Mutating a minibinder against a Chlamydiota protein

The starting design was a 78-residue minibinder, modelled against a peptide chain release factor domain-containing protein from Chlamydiota. All structures and binding effects described here were computed, and none was measured.

Target sequence: MGALPEKRREPQMEEFLNHFEELQNDMLNIEQILNEREKSGSSFDTIAKELESLKEDAEDRLLDMQQLFNQNPTLFPKHTEKLLFQCNSLLQNLHPDYLSQKRWSFQARLLSDFRKNLS

Starting design: SETEEERLERLIRMHQDISDLAFEVVMNHGARSKAGIEGREILKNFVREVPSADAEGADELHSRAKAALQELLKRRNQ

This is the structural model for those sequences.
């Protein structure tokens, strides 16, 4: 993460970004697991517990990010609320009964785009 | 009559609608607040019940969950 000295940020923003990075890692792992299942043709049951574990961690990270945002919303870019809703929507769409009709995917650049807006 | 694909798309839209409302409650009141916890529980109950409902039952479940979440959104922060 960053080869140059990072911009001085409020500790609250740093904590938010750490949770966001972990949330992004969870979503990328979820995407990889779903892609591997699609390629192998295995049943959803074979990955259900791992997906549930990753979803629960991602939801915990999202809730922590929301709490940090709520404590001092003016510290964050204006689109932060929309980002939180987008992450929630993606996680809630991770459901076995619904996935057959929807291609679940995660935009890996969400964190990097968010970081660009901090300047 | 509605195809299975049309039914699933309708249920996905309802789920998204209720999920967005429940998260709005979280955003207004906080995830650990009484209202935030209640909102997430309303979402969980909706997600559990709606796949087994017929079209009229799903519409009623959706209307009930939406009304309950809208009432939480009117609640003053605690």
């Amino acid at each position: 993460m960053g080869a140059l000295p990072e911009k001085r940020r409020e500790p609250q923003m740093e904590e938010f970004l750490n949770h966001f990075e972990e949330l992004q890692n969870d979503m990328l792992n979820i995407e990889q697991i779903l892609n591997e299942r699609e390629k192998s043709g295995s049943s959803f049951d074979t990955i259900a517990k791992e997906l549930e574990s990753l979803k629960e961690d991602a939801e915990d990270r999202l809730l922590d990010m929301q709490q940090l945002f709520n404590q001092n919303p003016t510290l964050f870019p204006k689109h932060t609320e929309k980002l939180l809703f987008q992450c929630n929507s993606l996680l809630q769409n991770l459901h076995p009964d619904y996935l057959s009709q929807k291609r679940w995917s995660f935009q890996a650049r969400l964190l990097s785009d968010f970081r660009k807006n901090l300047s | 009559s509605e195809t299975e694909e049309e039914r699933l798309e309708r249920l996905i839209r309802m789920h998204q609608d209720i999920s967005d409302l429940a998260f709005e409650v979280v955003m207004n009141h906080g995830a650990r607040s009484k209202a935030g916890i209640e909102g997430r529980e309303i979402l969980k109950n909706f997600v559990r019940e709606v796949p087994s409902a017929d079209a009229e039952g799903a519409d009623e479940l959706h209307s009930r969950a939406k009304a309950a979440l809208q009432e939480l959104l009117k609640r003053r922060n605690q």

The binder laid its first helix across a largely helical surface. At one end, its Leu11, Ile12 and His15 gathered around target Tyr98. Midway, its Gln16 and Ser19 hydrogen-bonded to target Asn93 and Asn88. Farther along, its Phe23 and Met27 covered a hydrophobic patch that included target Leu84 and Phe85. The following loop reached target Leu63, Gln66 and Gln67, and the second helix touched target Leu63 and His95.

Trial 1. I12L changed a first-helix isoleucine that rested against target Tyr98. Predicted affinity stayed about the same, and the starting design was retained. Leucine kept the contact and also reached target Lys102, suggesting that either aliphatic shape could serve here.

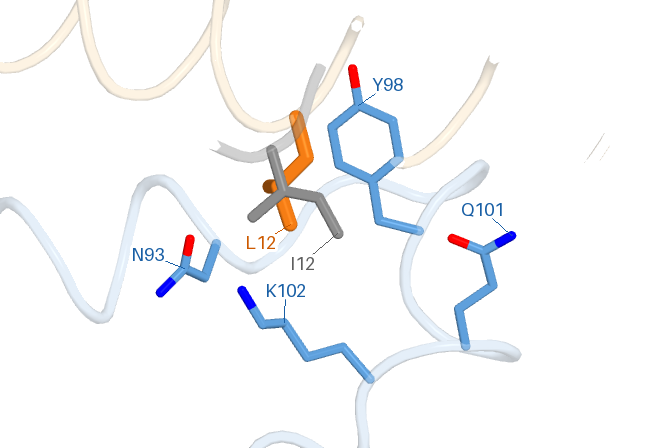
I12L near target Asn93, Tyr98, Gln101 and Lys102, with the old side chain gray, the new one orange and target residues blue. These views use one predicted model apiece and draw its polar contacts as dashes; some don't hold up in repeat predictions, and the text doesn't count them.

Trial 2. E24F and M27Y put two aromatic rings on the first helix. Glu24 had touched target Phe85, while Met27 had nestled among target Gln66, Phe69, Glu81, Leu84 and Phe85. The variant was predicted to bind far more loosely and was dropped. It had no reliable placement on the target. A rigid ring may not fit where flexible methionine did, though E24F could equally have been responsible.

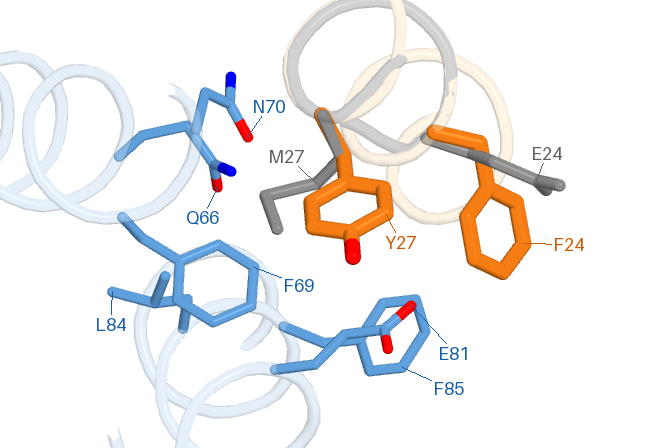
M27Y and E24F with target Gln66, Phe69, Glu81, Leu84 and Phe85.

Trial 3. G30K and A31L enlarged neighboring loop residues. Gly30 had grazed target Gln66, and Ala31 had touched target Leu63 while its backbone hydrogen-bonded to Gln66. Judged against the best design so far, the pair greatly diminished predicted binding and was discarded. No convincing complex emerged. The loop may lie too close to the target for larger side chains, or may need glycine's backbone freedom.

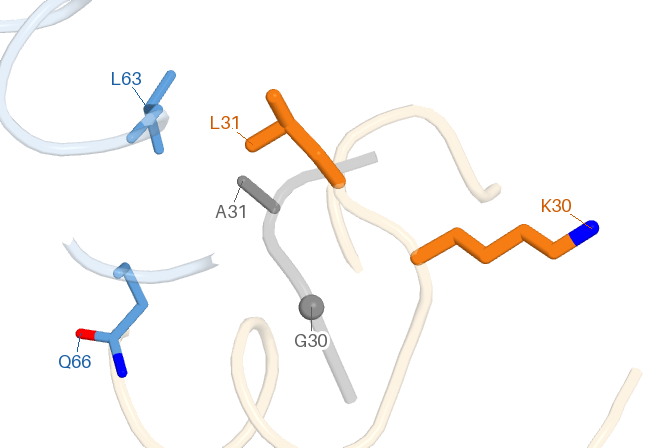
A31L and G30K beside target Leu63 and Gln66.

Trial 4. V47A shortened a second-helix valine that leaned on target His95. Relative to the best design so far, it seemed to favor complex formation in the model and was carried forward. Alanine made no consistent target contact, and binder Gln16 lost its hydrogen bond to target Asn93, so the contacts did not explain the gain. Alanine's greater helix propensity may have helped.

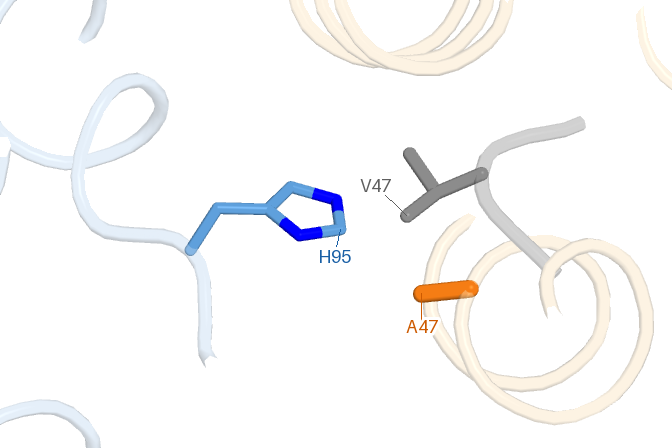
V47A beside target His95.

Trial 5. D20A and L43I altered one residue in each of the first two helices. Asp20 had brushed target Asn88, and Leu43 target Gln92. The computed effect was a sharp drop in affinity, and neither was kept. Ala20 only skimmed target Phe85, Ile43 remained marginal at Gln92, and binder Gln16 lost a hydrogen bond it had by then formed with target Ser89. Removing the carboxylate or adding a β-branch could have unsettled the helices.

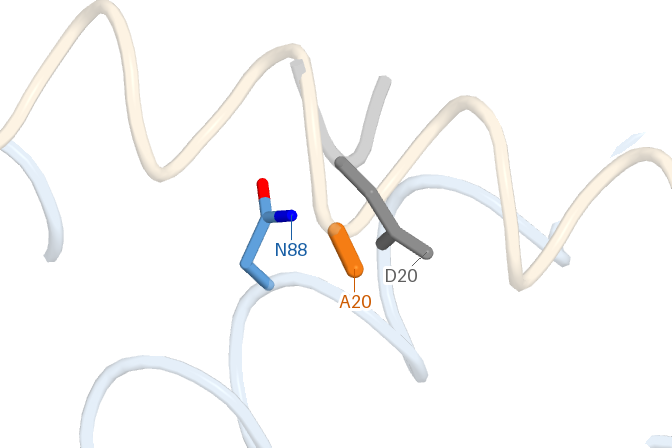
D20A beside target Asn88.

Trial 6. M27F and R32I replaced the methionine in the hydrophobic patch and a loop arginine, which now formed a salt bridge with target Asp64 and lay against target Gln67. The predicted outcome was a large loss of affinity, so both were dropped. The binder's position became uncertain. Isoleucine could not have kept the salt bridge, and a ring at 27 again looked suspect, although neither change was tested alone.

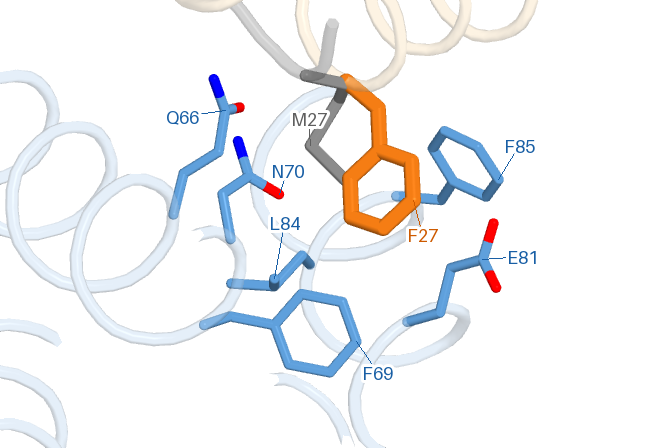
M27F among target Gln66, Phe69, Glu81, Leu84 and Phe85.

Trial 7. F23I changed the first-helix ring that sat among target Leu62, Leu84, Phe85 and Asn88. Predicted affinity fell steeply, and phenylalanine stayed. The variant found no dependable binding arrangement. Hydrophobicity alone was apparently insufficient: the shorter, branched isoleucine probably could not fill the space occupied by a broad ring.

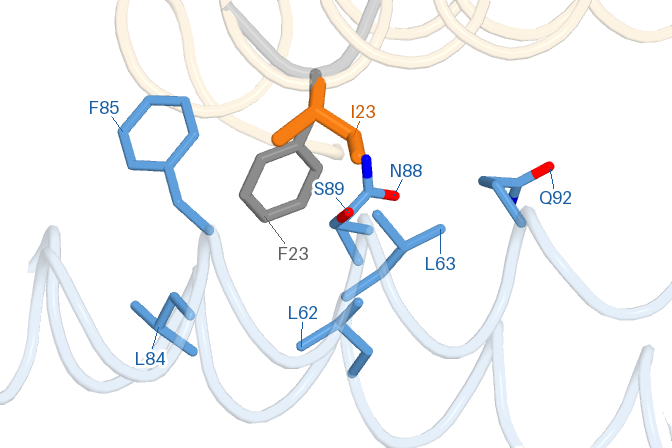
F23I, laid onto the earlier design's pose, with target Leu62, Leu84, Phe85 and Asn88.

Trial 8. V26I and L43F enlarged two hydrophobic residues. Val26, in the first helix, had contacted target Gln66 and hydrogen-bonded to it through the backbone, while Leu43 had scarcely reached target Gln92. The variant was predicted to bind more tightly than the best design so far and replaced it. Ile26 preserved both interactions, and Phe43 settled against Gln92. Binder Ala31 gained a backbone hydrogen bond to target Gln67, and binder Arg40 a salt bridge with target Glu59. The added bulk plausibly seated the binder better, but the credit belonged to the pair.

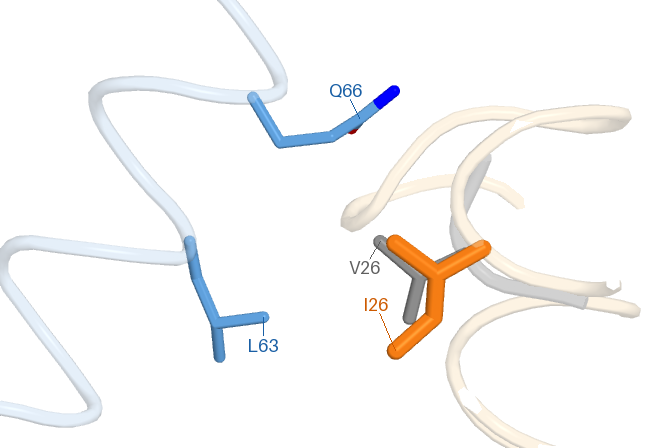
V26I beside target Leu63 and Gln66.

Trial 9. L8V shortened a first-helix leucine that grazed target Asp97 and Tyr98, and K44Q neutralized a second-helix lysine with no regular target partner. Judged against the best design so far, they greatly weakened predicted binding and were rejected. The complex could not be modelled reliably. Such sparse contacts hardly explained this, though valine's shorter reach and poorer helix propensity might have mattered.

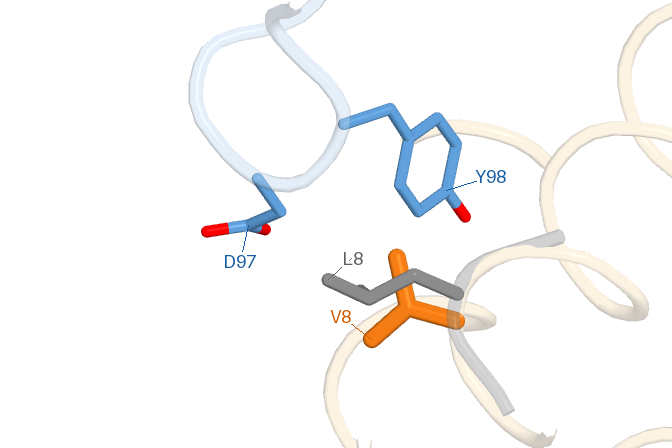
L8V, laid onto the earlier design's pose, with target Asp97 and Tyr98.

Trial 10. D20M replaced the first-helix aspartate, now in glancing contact with target Phe85. In the model it strongly disfavored complex formation, and aspartate was retained. The variant had no well-defined position on the target. Together with trial 5, this suggested that a short polar or acidic side chain mattered here, for reasons its slight contacts did not reveal.

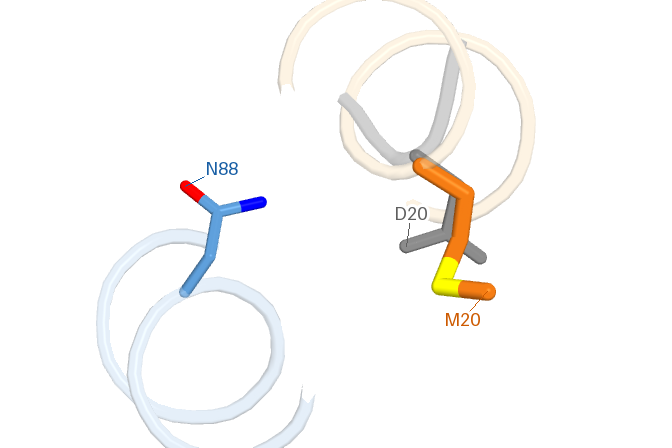
D20M, laid onto the earlier design's pose, with target Asn88.

Trial 11. V50A trimmed a second-helix valine at the fringe of target Tyr98. The calculation indicated higher affinity, and the mutation was adopted. Alanine had no persistent target contact, and binder Glu24 lost touch with target Phe85. As at position 47, the benefit may have come from a more stable helix or less crowding, since no new interaction accounted for it.

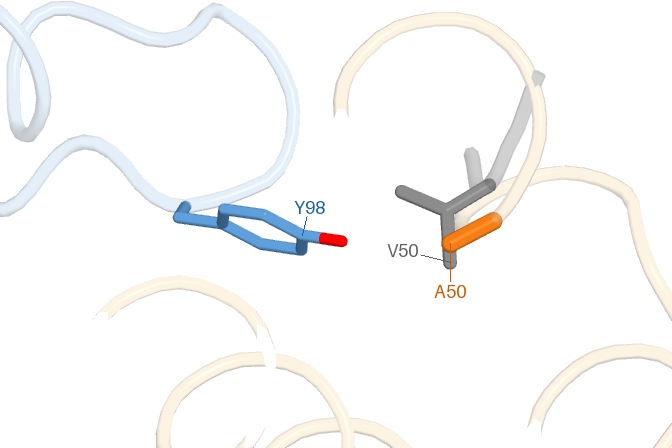
V50A beside target Tyr98.

Trial 12. A22S and S52K changed residues in the first and second helices, neither in sustained contact with the target. The predicted outcome was a gain of affinity, and both were carried forward. The new side chains also stayed clear of the target, but binder Glu9 gained a hydrogen bond to target Gln101, and binder Ile12 reached target Gln101 and Lys102. One or both mutations may have indirectly adjusted how the first helix lay.

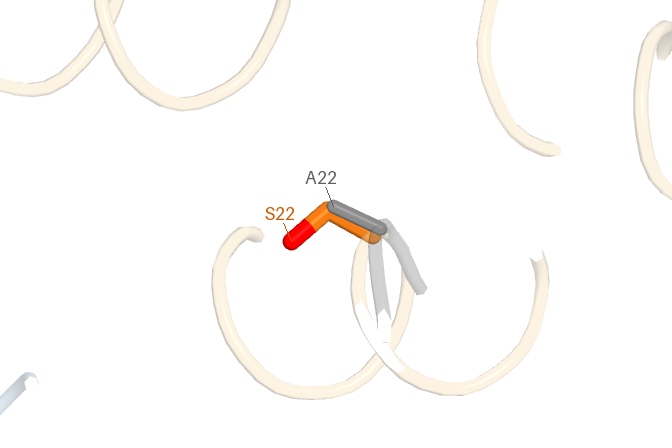
A22S, with no target residue close enough to be drawn.

Trial 13. R10L replaced a first-helix arginine that had no stable target contact. Predicted affinity was essentially unchanged, and arginine stayed. Leucine made no lasting contact either, so the position probably contributed little to recognition.

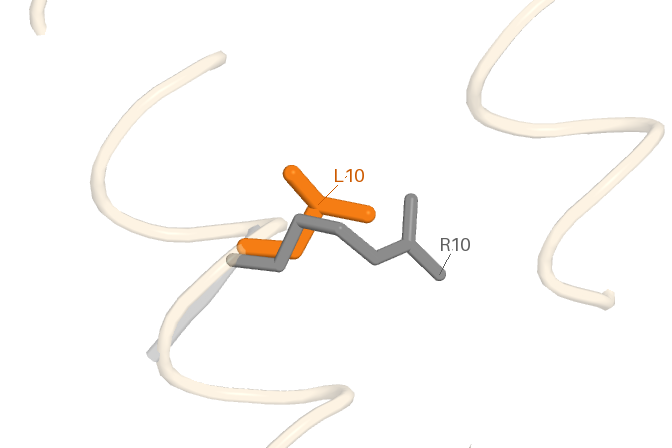
R10L, with no target residue near enough to be shown.

Trial 14. Q16R and I18L both fell in the first helix, where Gln16 was again hydrogen-bonded to target Asn93 and Ile18 had no regular target partner. Modelled binding was on par with the best design so far, which was retained. Arg16 kept the hydrogen bond, Leu18 stayed off the interface, and binder Lys44 gained a salt bridge with target Glu59, to no evident benefit.

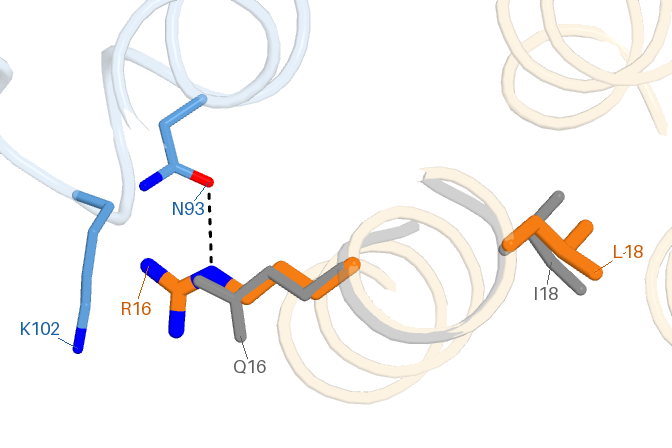
Q16R and I18L with target Asn93 and Lys102.

Trial 15. Q16R was next paired with N77R, changing the same partner of target Asn93 and a loop asparagine near the binder's C-terminus that lacked consistent target contact. Judged against the best design so far, the pair diminished predicted binding and was dropped. Arg16 still bonded to Asn93 and Arg77 found no partner, but binder Leu8 lost target Tyr98, and binder Glu9 and Ile12 lost target Gln101. That end of the helix seemed to have loosened, though trial 14 cautioned against blaming Arg16 alone.

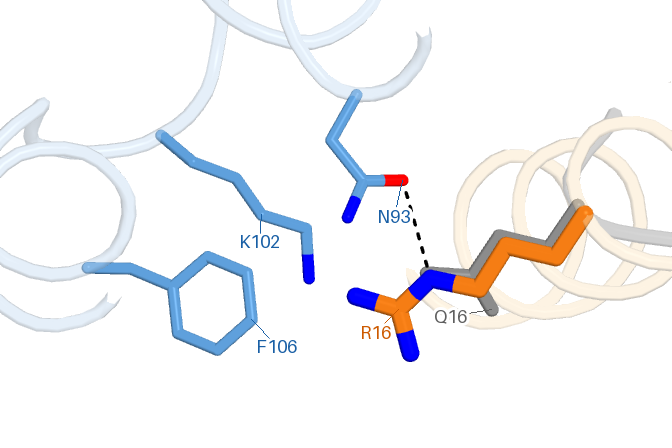
Q16R with target Asn93, Lys102 and Phe106.

Trial 16. I12T and A31T introduced threonine at opposite ends of the interface. Ile12 had contacted target Tyr98, Gln101 and Lys102, and Ala31 had touched target Leu63 and bonded through its backbone to target Gln66. The pair was predicted to strongly disfavor complex formation and was discarded. No trustworthy arrangement was found. Threonine may have offered too little hydrophobic surface at 12, too much bulk at 31, or both.

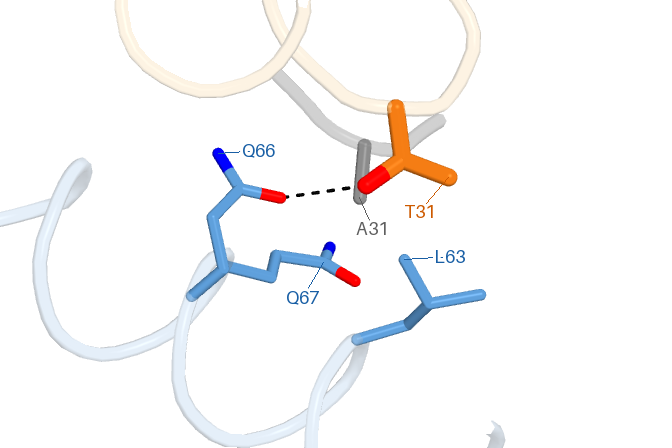
A31T beside target Leu63, Gln66 and Gln67.

Trial 17. Q16R and R32K changed the glutamine bonded to target Asn93 and the loop arginine that engaged target Asp64 and Gln67. Computed affinity was lower, and neither was kept. Arg16 now lay near target Arg103, a like charge, while Lys32 kept Gln67 but lost the Asp64 salt bridge. Binder Glu9 and Ile12 lost target Gln101, and binder Pro51 lost target Tyr98. Repulsion may have contributed in this arrangement, and lysine seemed an incomplete substitute for arginine's longer, forked side chain.

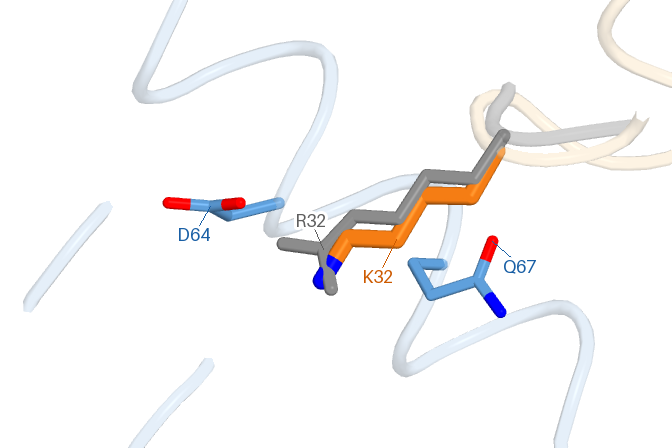
R32K beside target Asp64 and Gln67.

The best design overall came from trial 12 and carried A22S, V26I, L43F, V47A, V50A and S52K. It was predicted to bind far better than the start, with a confidently modelled interface.

Final design: SETEEERLERLIRMHQDISDLSFEVIMNHGARSKAGIEGREIFKNFAREAPKADAEGADELHSRAKAALQELLKRRNQ

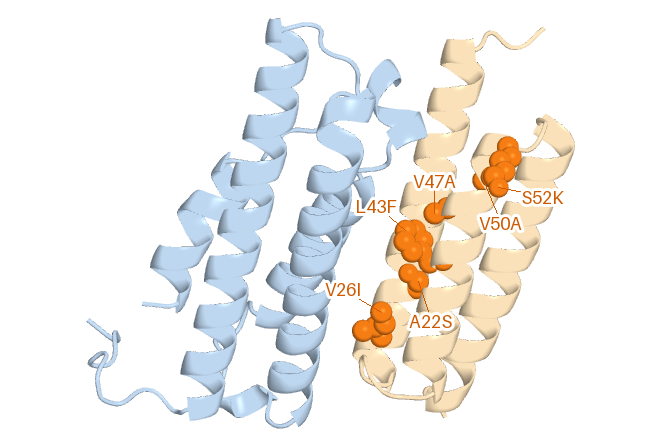
The final complex, with the target pale blue, the binder pale orange and side chains that differ from the start as orange spheres.

For this target, the predictions favored an aromatic ring at binder position 23 and flexible methionine at 27, covering the patch around target Leu84 and Phe85. Around target Tyr98, they favored aliphatic side chains at 8, 11 and 12, supported by binder His15 and Pro51. Polar binder residues Glu9, Gln16 and Ser19 supplied hydrogen bonds to target Gln101, Asn93 and Asn88, while binder Arg32 and Arg40 complemented target Asp64 and Glu59. Binder Ile26 and Phe43 were favored together, against target Gln66 and Gln92, as were small alanines at 47 and 50.

The clearest changes to avoid were isoleucine at binder position 23 and methionine in place of Asp20. Rings at 27, larger residues at 30 and 31, shorter ones at 8 and 12, and replacements for Arg32 also fared poorly in the predictions, but only in paired mutations, so those warnings were less certain.